# Mutating a nanobody against an NTF2-related export protein

The target is an NTF2-related export protein from Percomorphaceae.

Target sequence: MACEKEIWQKIGEGFVQEYYNQFDNTNRMGLGNLYSPDACLTWEGSPFQGREAITGKLVNLPFKRIKHIITEQDFQPTVDSCILIMVFGQLQVDDDPPMAFHQVFMLKSQNCAWACTNDVFRLGIHNIPV

Starting nanobody (sequential numbering, not an antibody scheme): QVQLVESGGGLVQAEGSLRLSCLVSGDISSYFLMGWYRQAPGKQREFVARIISDGSTDYADSVRGRFTISKDNSKKTLYLQMGSLQPEDTAVYYCRLISNSEYWGQGTQVTVSS

Predicted complex (target, then binder):
């Protein structure tokens, strides 16, 4: 156990890698397959309910290029056998300077496959100069 | 459909100041990203300044400390306060808003004479 990752960490890492690879390096049409049919996304405070609405939001983001650079990620098993994921990183849109972001995913196992049931995305709230 | 109208450009002497305005036909409190870009003759459009949904701002290195982006939700206006202007700041300045869609203004010319 000391050198071996927990199974929920391995599953979460694989999900995060696939999610941002599809987000950054494709037309994002395949992202819908990573969500459960009844999933909810909250994007900067706006809710999107269901796979179709979520896919539409993500596909229609008006970016020439987008890149997620992950700084930290945390994984936690829940009492309901789900996986809670927290991601901190930087988001680069087009040739603009990177922006801080964080994102939370909840994964649930359905039919021997893991799917995201909840997704919360925000740009950095604590990016105010002190 | 959202309309963006820039104003406040013009001819100014070096070391002078201008304030650009971008009047938006709708509410601006919920946009993901609001920013200014510029395009000098013969160059590609470049980032100048932005304000994002959490109120945080960022600037291109070439304008940091000289330019200030702000917004006034009640006036539905995005601003760019430009100080210590130099001839290299001569360009057409565009405002950009991003929410569910991307919107660009028509641009306003800023010319800085030496």
């Amino acid at each position: 156990m000391a050198c071996e990752k927990e199974i929920w960490q391995k599953i979460g890492e694989g999900f995060v890698q696939e999610y941002y690879n599809q987000f950054d390096n494709t037309n994002r049409m395949g992202l819908g397959n990573l969500y459960s049919p009844d999933a909810c996304l909250t994007w900067e405070g706006s809710p999107f309910q269901g796979r179709e609405a979520i896919t539409g939001k993500l596909v229609n983001l008006p970016f020439k290029r987008i890149k997620h650079i992950i700084t930290e990620q945390d994984f936690q098993p829940t009492v309901d056998s789900c996986i809670l994921i927290m991601v901190f990183g930087q988001l680069q849109v087009d040739d603009d300077p990177p922006m801080a972001f964080h994102q939370v995913f909840m994964l649930k196992s359905q039919n021997c496959a893991w799917a995201c049931t909840n997704d919360v995305f925000r740009l950095g709230i604590h990016n105010i100069p002190v | 459909q959202v309309q963006l109208v820039e104003s406040g450009g013009g001819l100014v002497q070096a070391e002078g100041s201008l304030r650009l305005s971008c009047l938006v036909s709708g509410d601006i409190s919920s946009y993901f990203l609001m920013g200014w870009y510029r395009q000098a003759p013969g160059k590609q459009r470049e980032f100048v300044a932005r304000i994002i949904s959490d109120g945080s701002t960022d600037y291109a290195d070439s304008v940091r400390g000289r330019f200030t982006i702000s917004k006034d939700n009640s006036k539905k206006t995005l601003y760019l306060q430009m100080g210590s202007l130099q001839p290299e700041d001569t360009a057409v300045y565009y405002c950009r808003l991003i929410s569910n869609s991307e919107y660009w203004g028509q641009g306003t010319q800023v010319t800085v004479s030496s």

All structures and changes in binding here were predicted by computation, and none was measured.

## CDR2 and its surroundings

The first mutant was D54V. The binder's D54 lay against the target's G124 and hydrogen-bonded to the backbone of I125. By the score, the mutant was inferior to the starting design. It could not be placed reliably, but valine has no side-chain group to make that bond, and this position may prefer something polar.

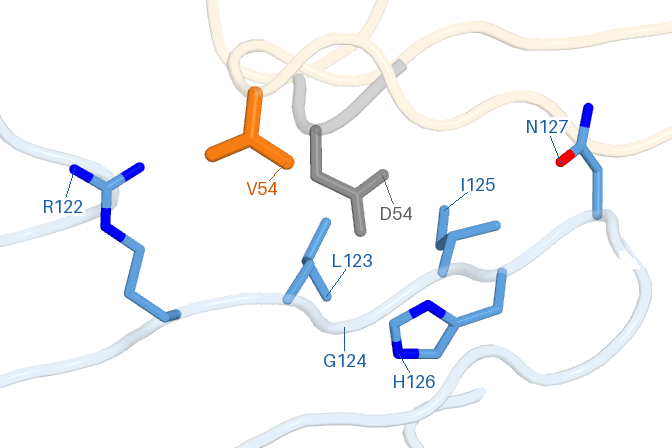
D54V near the target's G124 and I125, with the old side chain gray, the new one orange and target residues blue. These views use one predicted model apiece and draw its polar contacts as dashes; the text counts only contacts that most of the models share.

Next came R50I with E102F. R50 hydrogen-bonded to the target's backbone at P97 and P98 and rested on M99, while E102 in CDR3 lay against the target's P62. This pair also scored as inferior, with no trustworthy binding geometry. Losing arginine's hydrogen bonds is a plausible cause, though E102F may have contributed.

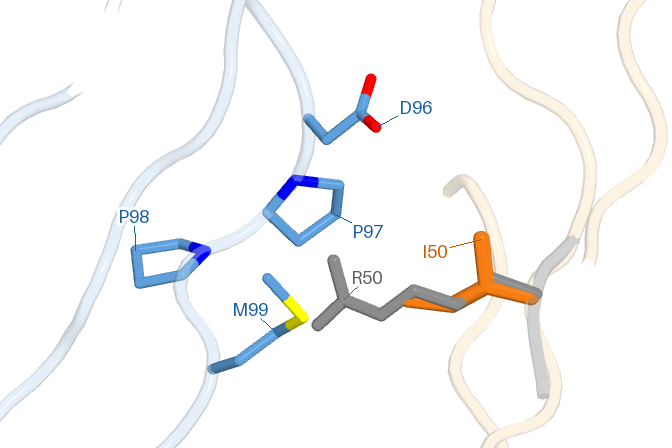
R50I, overlaid on the earlier pose, beside the target's P97, P98 and M99.

S56G removed a CDR2 side chain that had no consistent contact with the target. It was superior by the score and became the working design. G56 only grazed the target's N127, but the binder's neighboring T57 gained a backbone hydrogen bond to that residue. Glycine allows unusual backbone angles, which perhaps let the loop settle against the target.

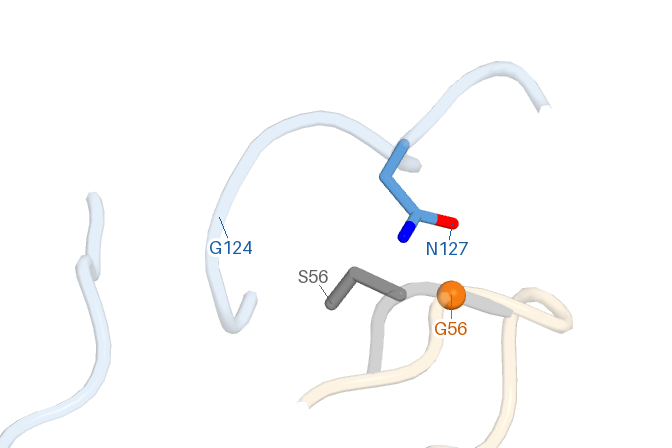
S56G near the target's G124 and N127.

R50F, on its own, replaced the arginine that reached the target's P97, P98 and M99. The score put it far below the working design, and its placement was uncertain. A phenyl ring can cover methionine but cannot hydrogen-bond to backbone carbonyls, so hydrophobic bulk was apparently no substitute.

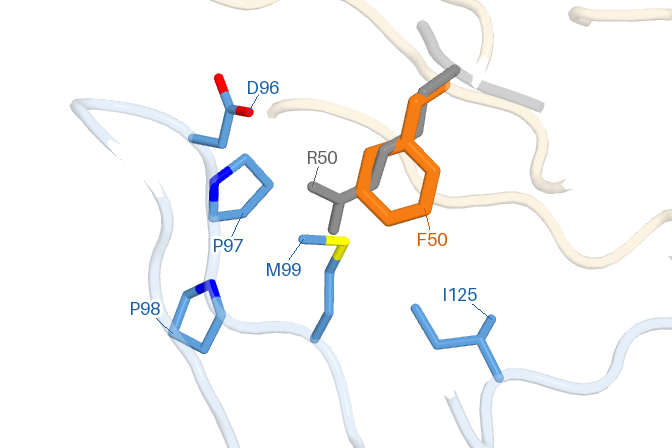
R50F beside the target's D96 to M99.

The next mutant combined S53R, D58N and I98L. S53 hydrogen-bonded to the target's E44, D58 had no stable partner, and I98 in CDR3 sat against the target's P62 and F63. The combination was far inferior by the score. Without a dependable model of the complex, the loss could not be assigned to any one mutation.

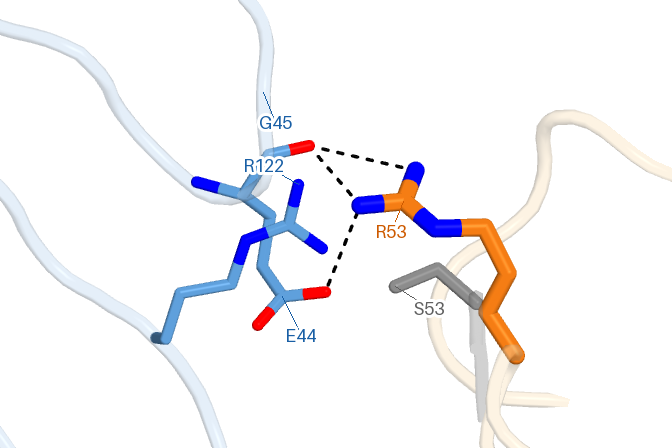
S53R near the target's E44, G45 and R122.

S53R and D58N were then tried with I52V, which shortened a side chain resting on the target's L123. This one scored as inferior to the working design, again without a clear pose. Valine may have covered the leucine less well, but the other two mutations were equally open to suspicion.

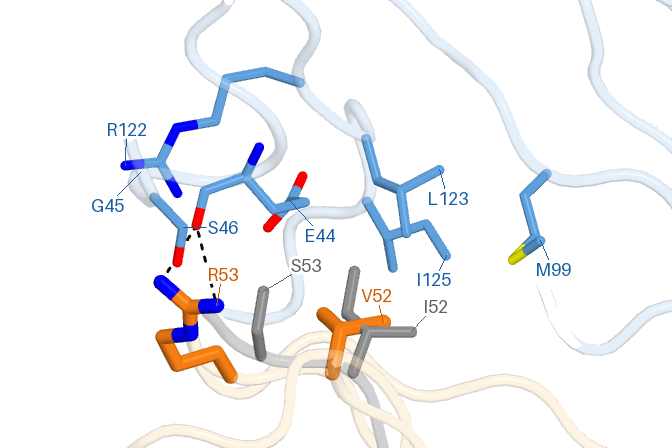
S53R and I52V with the target's E44, S46 and L123.

## CDR3 and the CDR1 aromatic

G56A and N100V changed two marginal contacts: G56 brushed the target's N127, and N100 in CDR3 brushed its K57 and N60. By the score the mutant was far inferior, and no convincing complex emerged. Alanine might have restricted the CDR2 backbone, or valine might have suited its polar neighbors poorly.

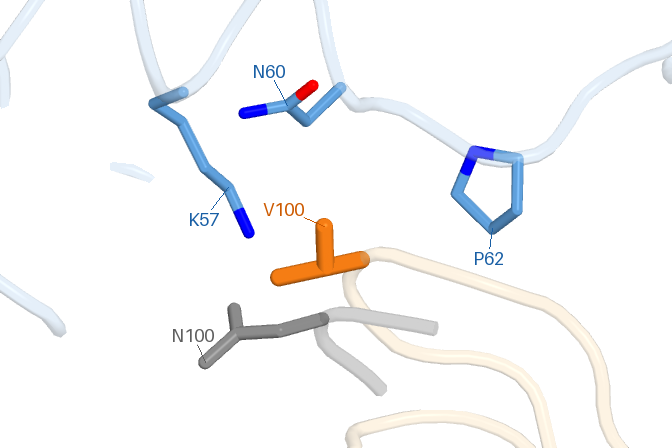
N100V, overlaid on the earlier pose, near the target's K57, N60 and P62.

F32K, R50E and N100G came together. F32 in CDR1 nestled against the target's W43, E44, F63 and L123, while R50 and N100 had the contacts already described. The result was far inferior by the score, with the binder's position unresolved. Putting lysine in a largely hydrophobic patch and glutamate next to backbone carbonyls could each be costly, but their effects were not separated.

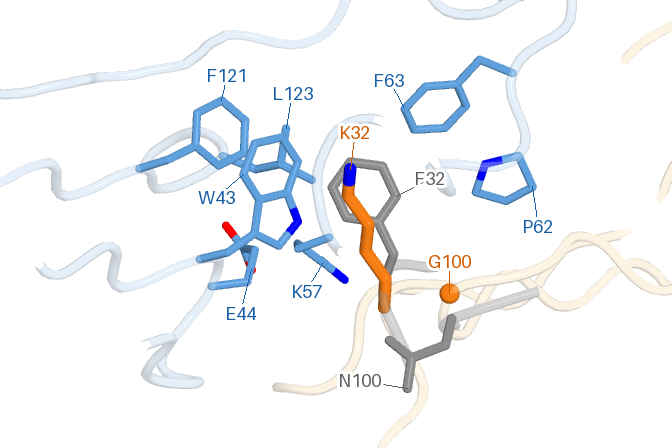
F32K and N100G, overlaid on the earlier pose, with the target's W43, K57, F63 and L123.

N100I changed only the asparagine lying loosely by the target's K57 and N60. It ranked as far inferior to the working design and gave no reliable pose. Such light contacts do not explain so large a drop. As in the mutant carrying N100V, a branched hydrophobic residue may have been poorly solvated here or distorted CDR3.

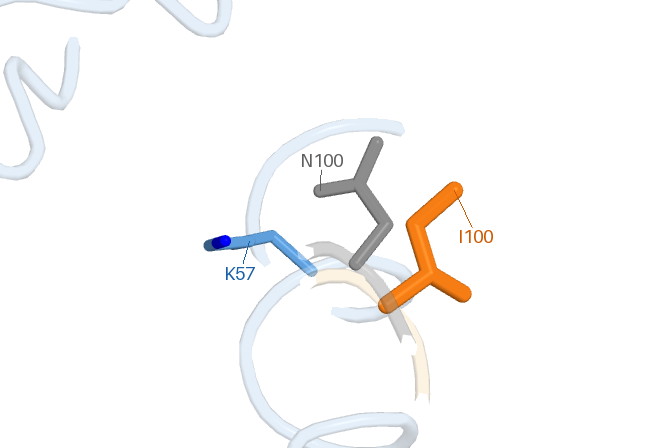
N100I near the target's K57.

F32R was combined with S99G and S101V. Besides F32 in its hydrophobic patch, this altered S99 and S101, which lightly touched the target's K57 and P62 respectively. The score again judged the mutant far inferior, and its contacts could not be trusted. Burying a charge at position 32 is a likely problem, although the CDR3 mutations could also have upset their loop.

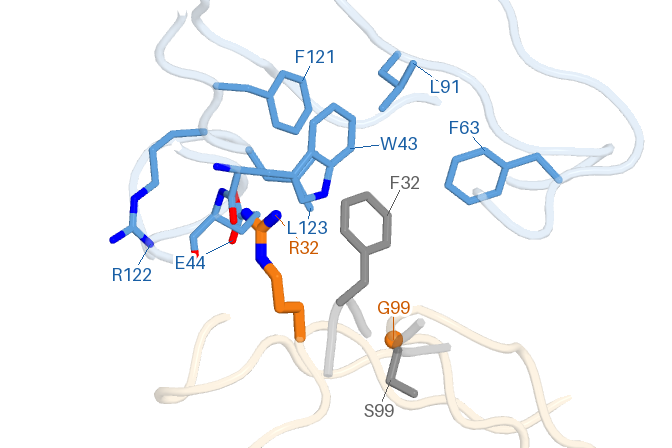
F32R and S99G, overlaid on the earlier pose, with the target's W43, F63, F121 and L123.

T57I and R96A each replaced a polar contact. T57 hydrogen-bonded to the target's N127 through both backbone and side chain, and the binder's R96 formed salt bridges with the target's D94 and D96. Together they were far inferior by the score, leaving no well-defined complex. Isoleucine lacks the hydroxyl and alanine the charge, so either loss could account for it.

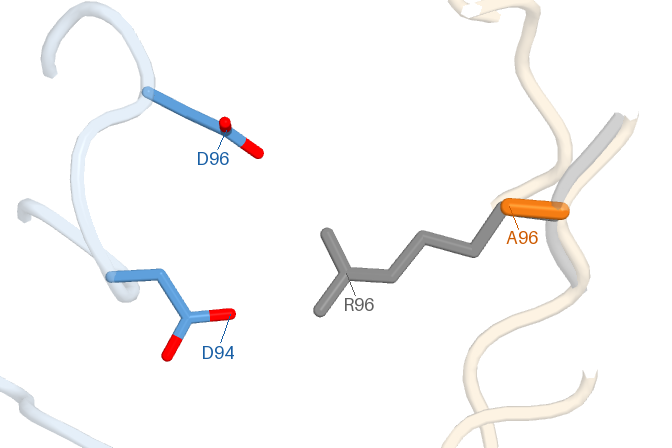
R96A, overlaid on the earlier pose, facing the target's D94 and D96.

N100D and E102D followed. N100 skimmed the target's K57 and N60, while E102 lay on its P62, close to the like-charged D94. This pair proved superior by the score and joined S56G in the working design. D100 lightly touched the target's N60 and P62, and D102 left P62 but stayed near D94.

Meanwhile the binder's F32 lost the target's E44 and gained L91, M99 and F121. The benefit may therefore have been indirect, with CDR3 letting the ring sit in more hydrophobic surroundings. Neither mutation was tested alone.

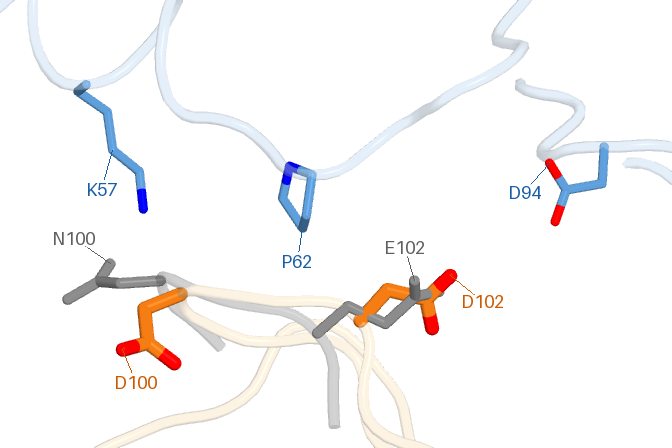
N100D and E102D near the target's K57, P62 and D94.

## CDR1 and CDR2 along the target's strands

I52E put a charge in place of the isoleucine resting on the target's L123 and I125. Compared with the working design, it scored as far inferior. E52 made only glancing contact with the target's M99, L123 and G124. The binder's D54 moved onto I125, but the side-chain hydrogen bonds from S53 to the target's E44 and from T57 to N127 disappeared. A carboxylate probably could not settle on this greasy surface and unseated the loop around it.

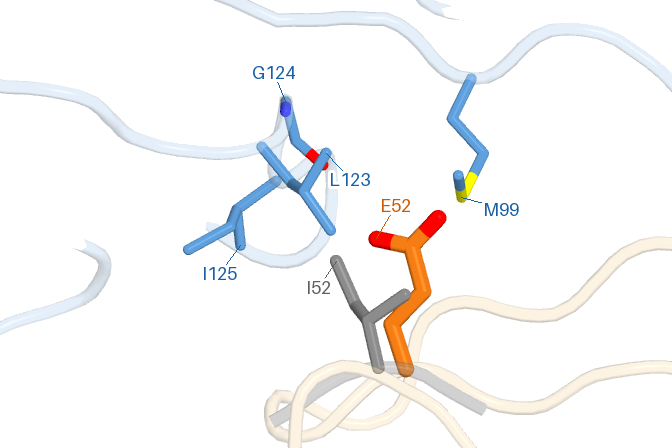
I52E beside the target's M99, L123 and I125.

G56R added a long side chain where glycine just reached the target's I125 and N127. By the score it was far inferior, and no credible pose was found. Together with the serine and alanine results, this suggested that position 56 needs glycine's flexibility or small size.

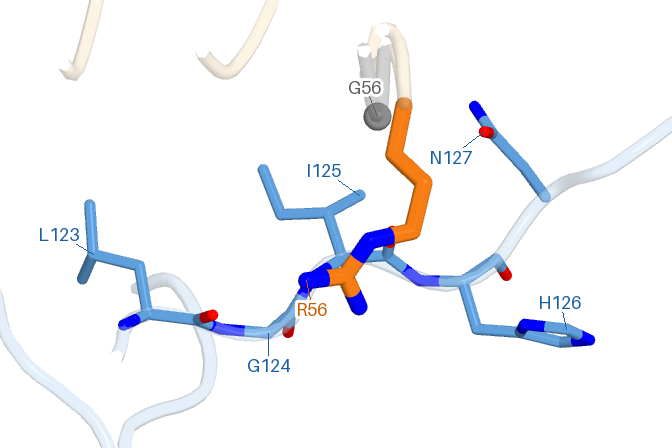
G56R, overlaid on the earlier pose, along the target's L123 to N127.

L33F enlarged the CDR1 residue that leaned on the target's M99. The score was essentially unchanged, and L33 was kept. F33 also leaned on M99, while the binder's F32 lost its contact there, so the larger ring seems to have traded one contact for another.

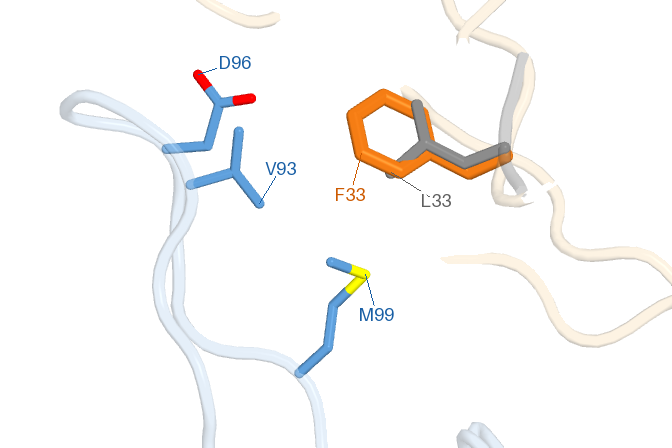
L33F near the target's V93, D96 and M99.

S53R and I98L were tried again, now with D54S. S53 hydrogen-bonded to the target's E44, D54 by now only brushed L123 and I125, and I98 sat on P62. The trio was superior by the score, and all three entered the working design. R53 hydrogen-bonded to the target's E44 backbone and to S46, while S54 lightly touched E44, R122, I125 and I128. L98 covered both P62 and F63, although the binder's F32 lost the target's L91.

Arginine's reach and leucine's shape may both have helped, and serine kept position 54 polar. The earlier mutants with S53R had carried D58N and lacked D54S and both new CDR3 aspartates, so context probably mattered and no single mutation can be credited.

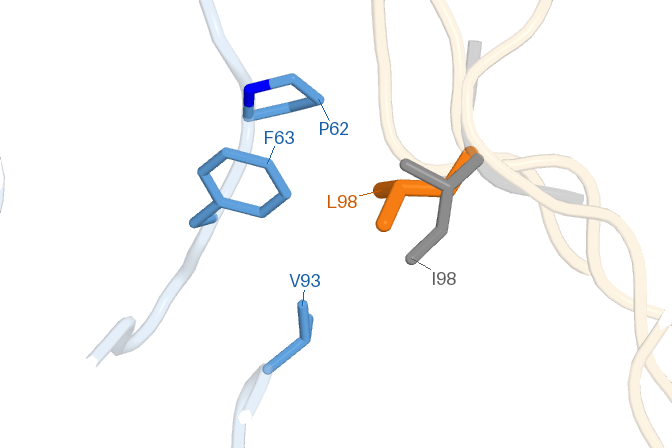
I98L beside the target's P62, F63 and V93.

I52V and D58N were paired next. I52 rested on the target's L123 and I125, and D58 grazed I125. The mutant came out inferior by the score and was dropped. V52 kept both partners and N58 packed against I125, but the binder's T57 lost its backbone hydrogen bond to the target's N127. A small shift of CDR2 may explain this, and either mutation could have caused it.

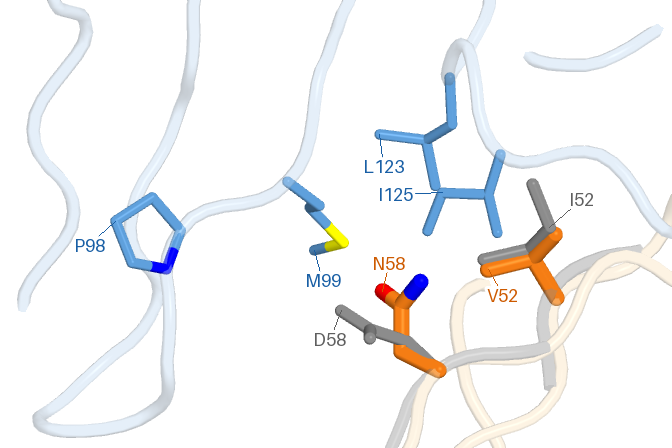
I52V and D58N near the target's M99, L123 and I125.

## The whole interface

The best design carried S53R, D54S, S56G, I98L, N100D and E102D. By the score it was far superior to the start, though its predicted interface was only moderately confident.

Final nanobody: QVQLVESGGGLVQAEGSLRLSCLVSGDISSYFLMGWYRQAPGKQREFVARIIRSGGTDYADSVRGRFTISKDNSKKTLYLQMGSLQPEDTAVYYCRLLSDSDYWGQGTQVTVSS

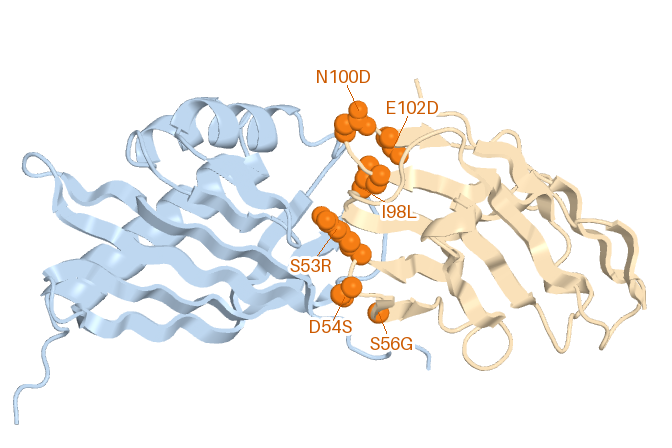
The final complex, with the target pale blue, the binder pale orange and side chains that differ from the start as orange spheres.

The predictions favor a hydrophobic center: the binder's F32 against the target's W43, F63, M99, F121 and L123, I52 on L123 and I125, and L98 on P62 and F63. At binder position 33, leucine and phenylalanine did about equally well.

Around that center, they favor arginine at binder position 50 for the target's P97 and P98 backbone, at 53 for E44 and S46, and at 96 for D94 and D96. They also favor glycine at 56 beside T57, which bonds to the target's N127, and small polar residues at 54 and 100. The framework's Y37 and F47 contacted the target's D96 but were never varied. Support for binder positions 32, 53, 57, 96 and 98 came only from modelled contacts and combined mutations.

The predictions argue against a negative charge at binder position 52, a bulky residue at 56, hydrophobic replacements at 50, 54 or 100 and, less certainly, a positive charge at 32 or asparagine at 58.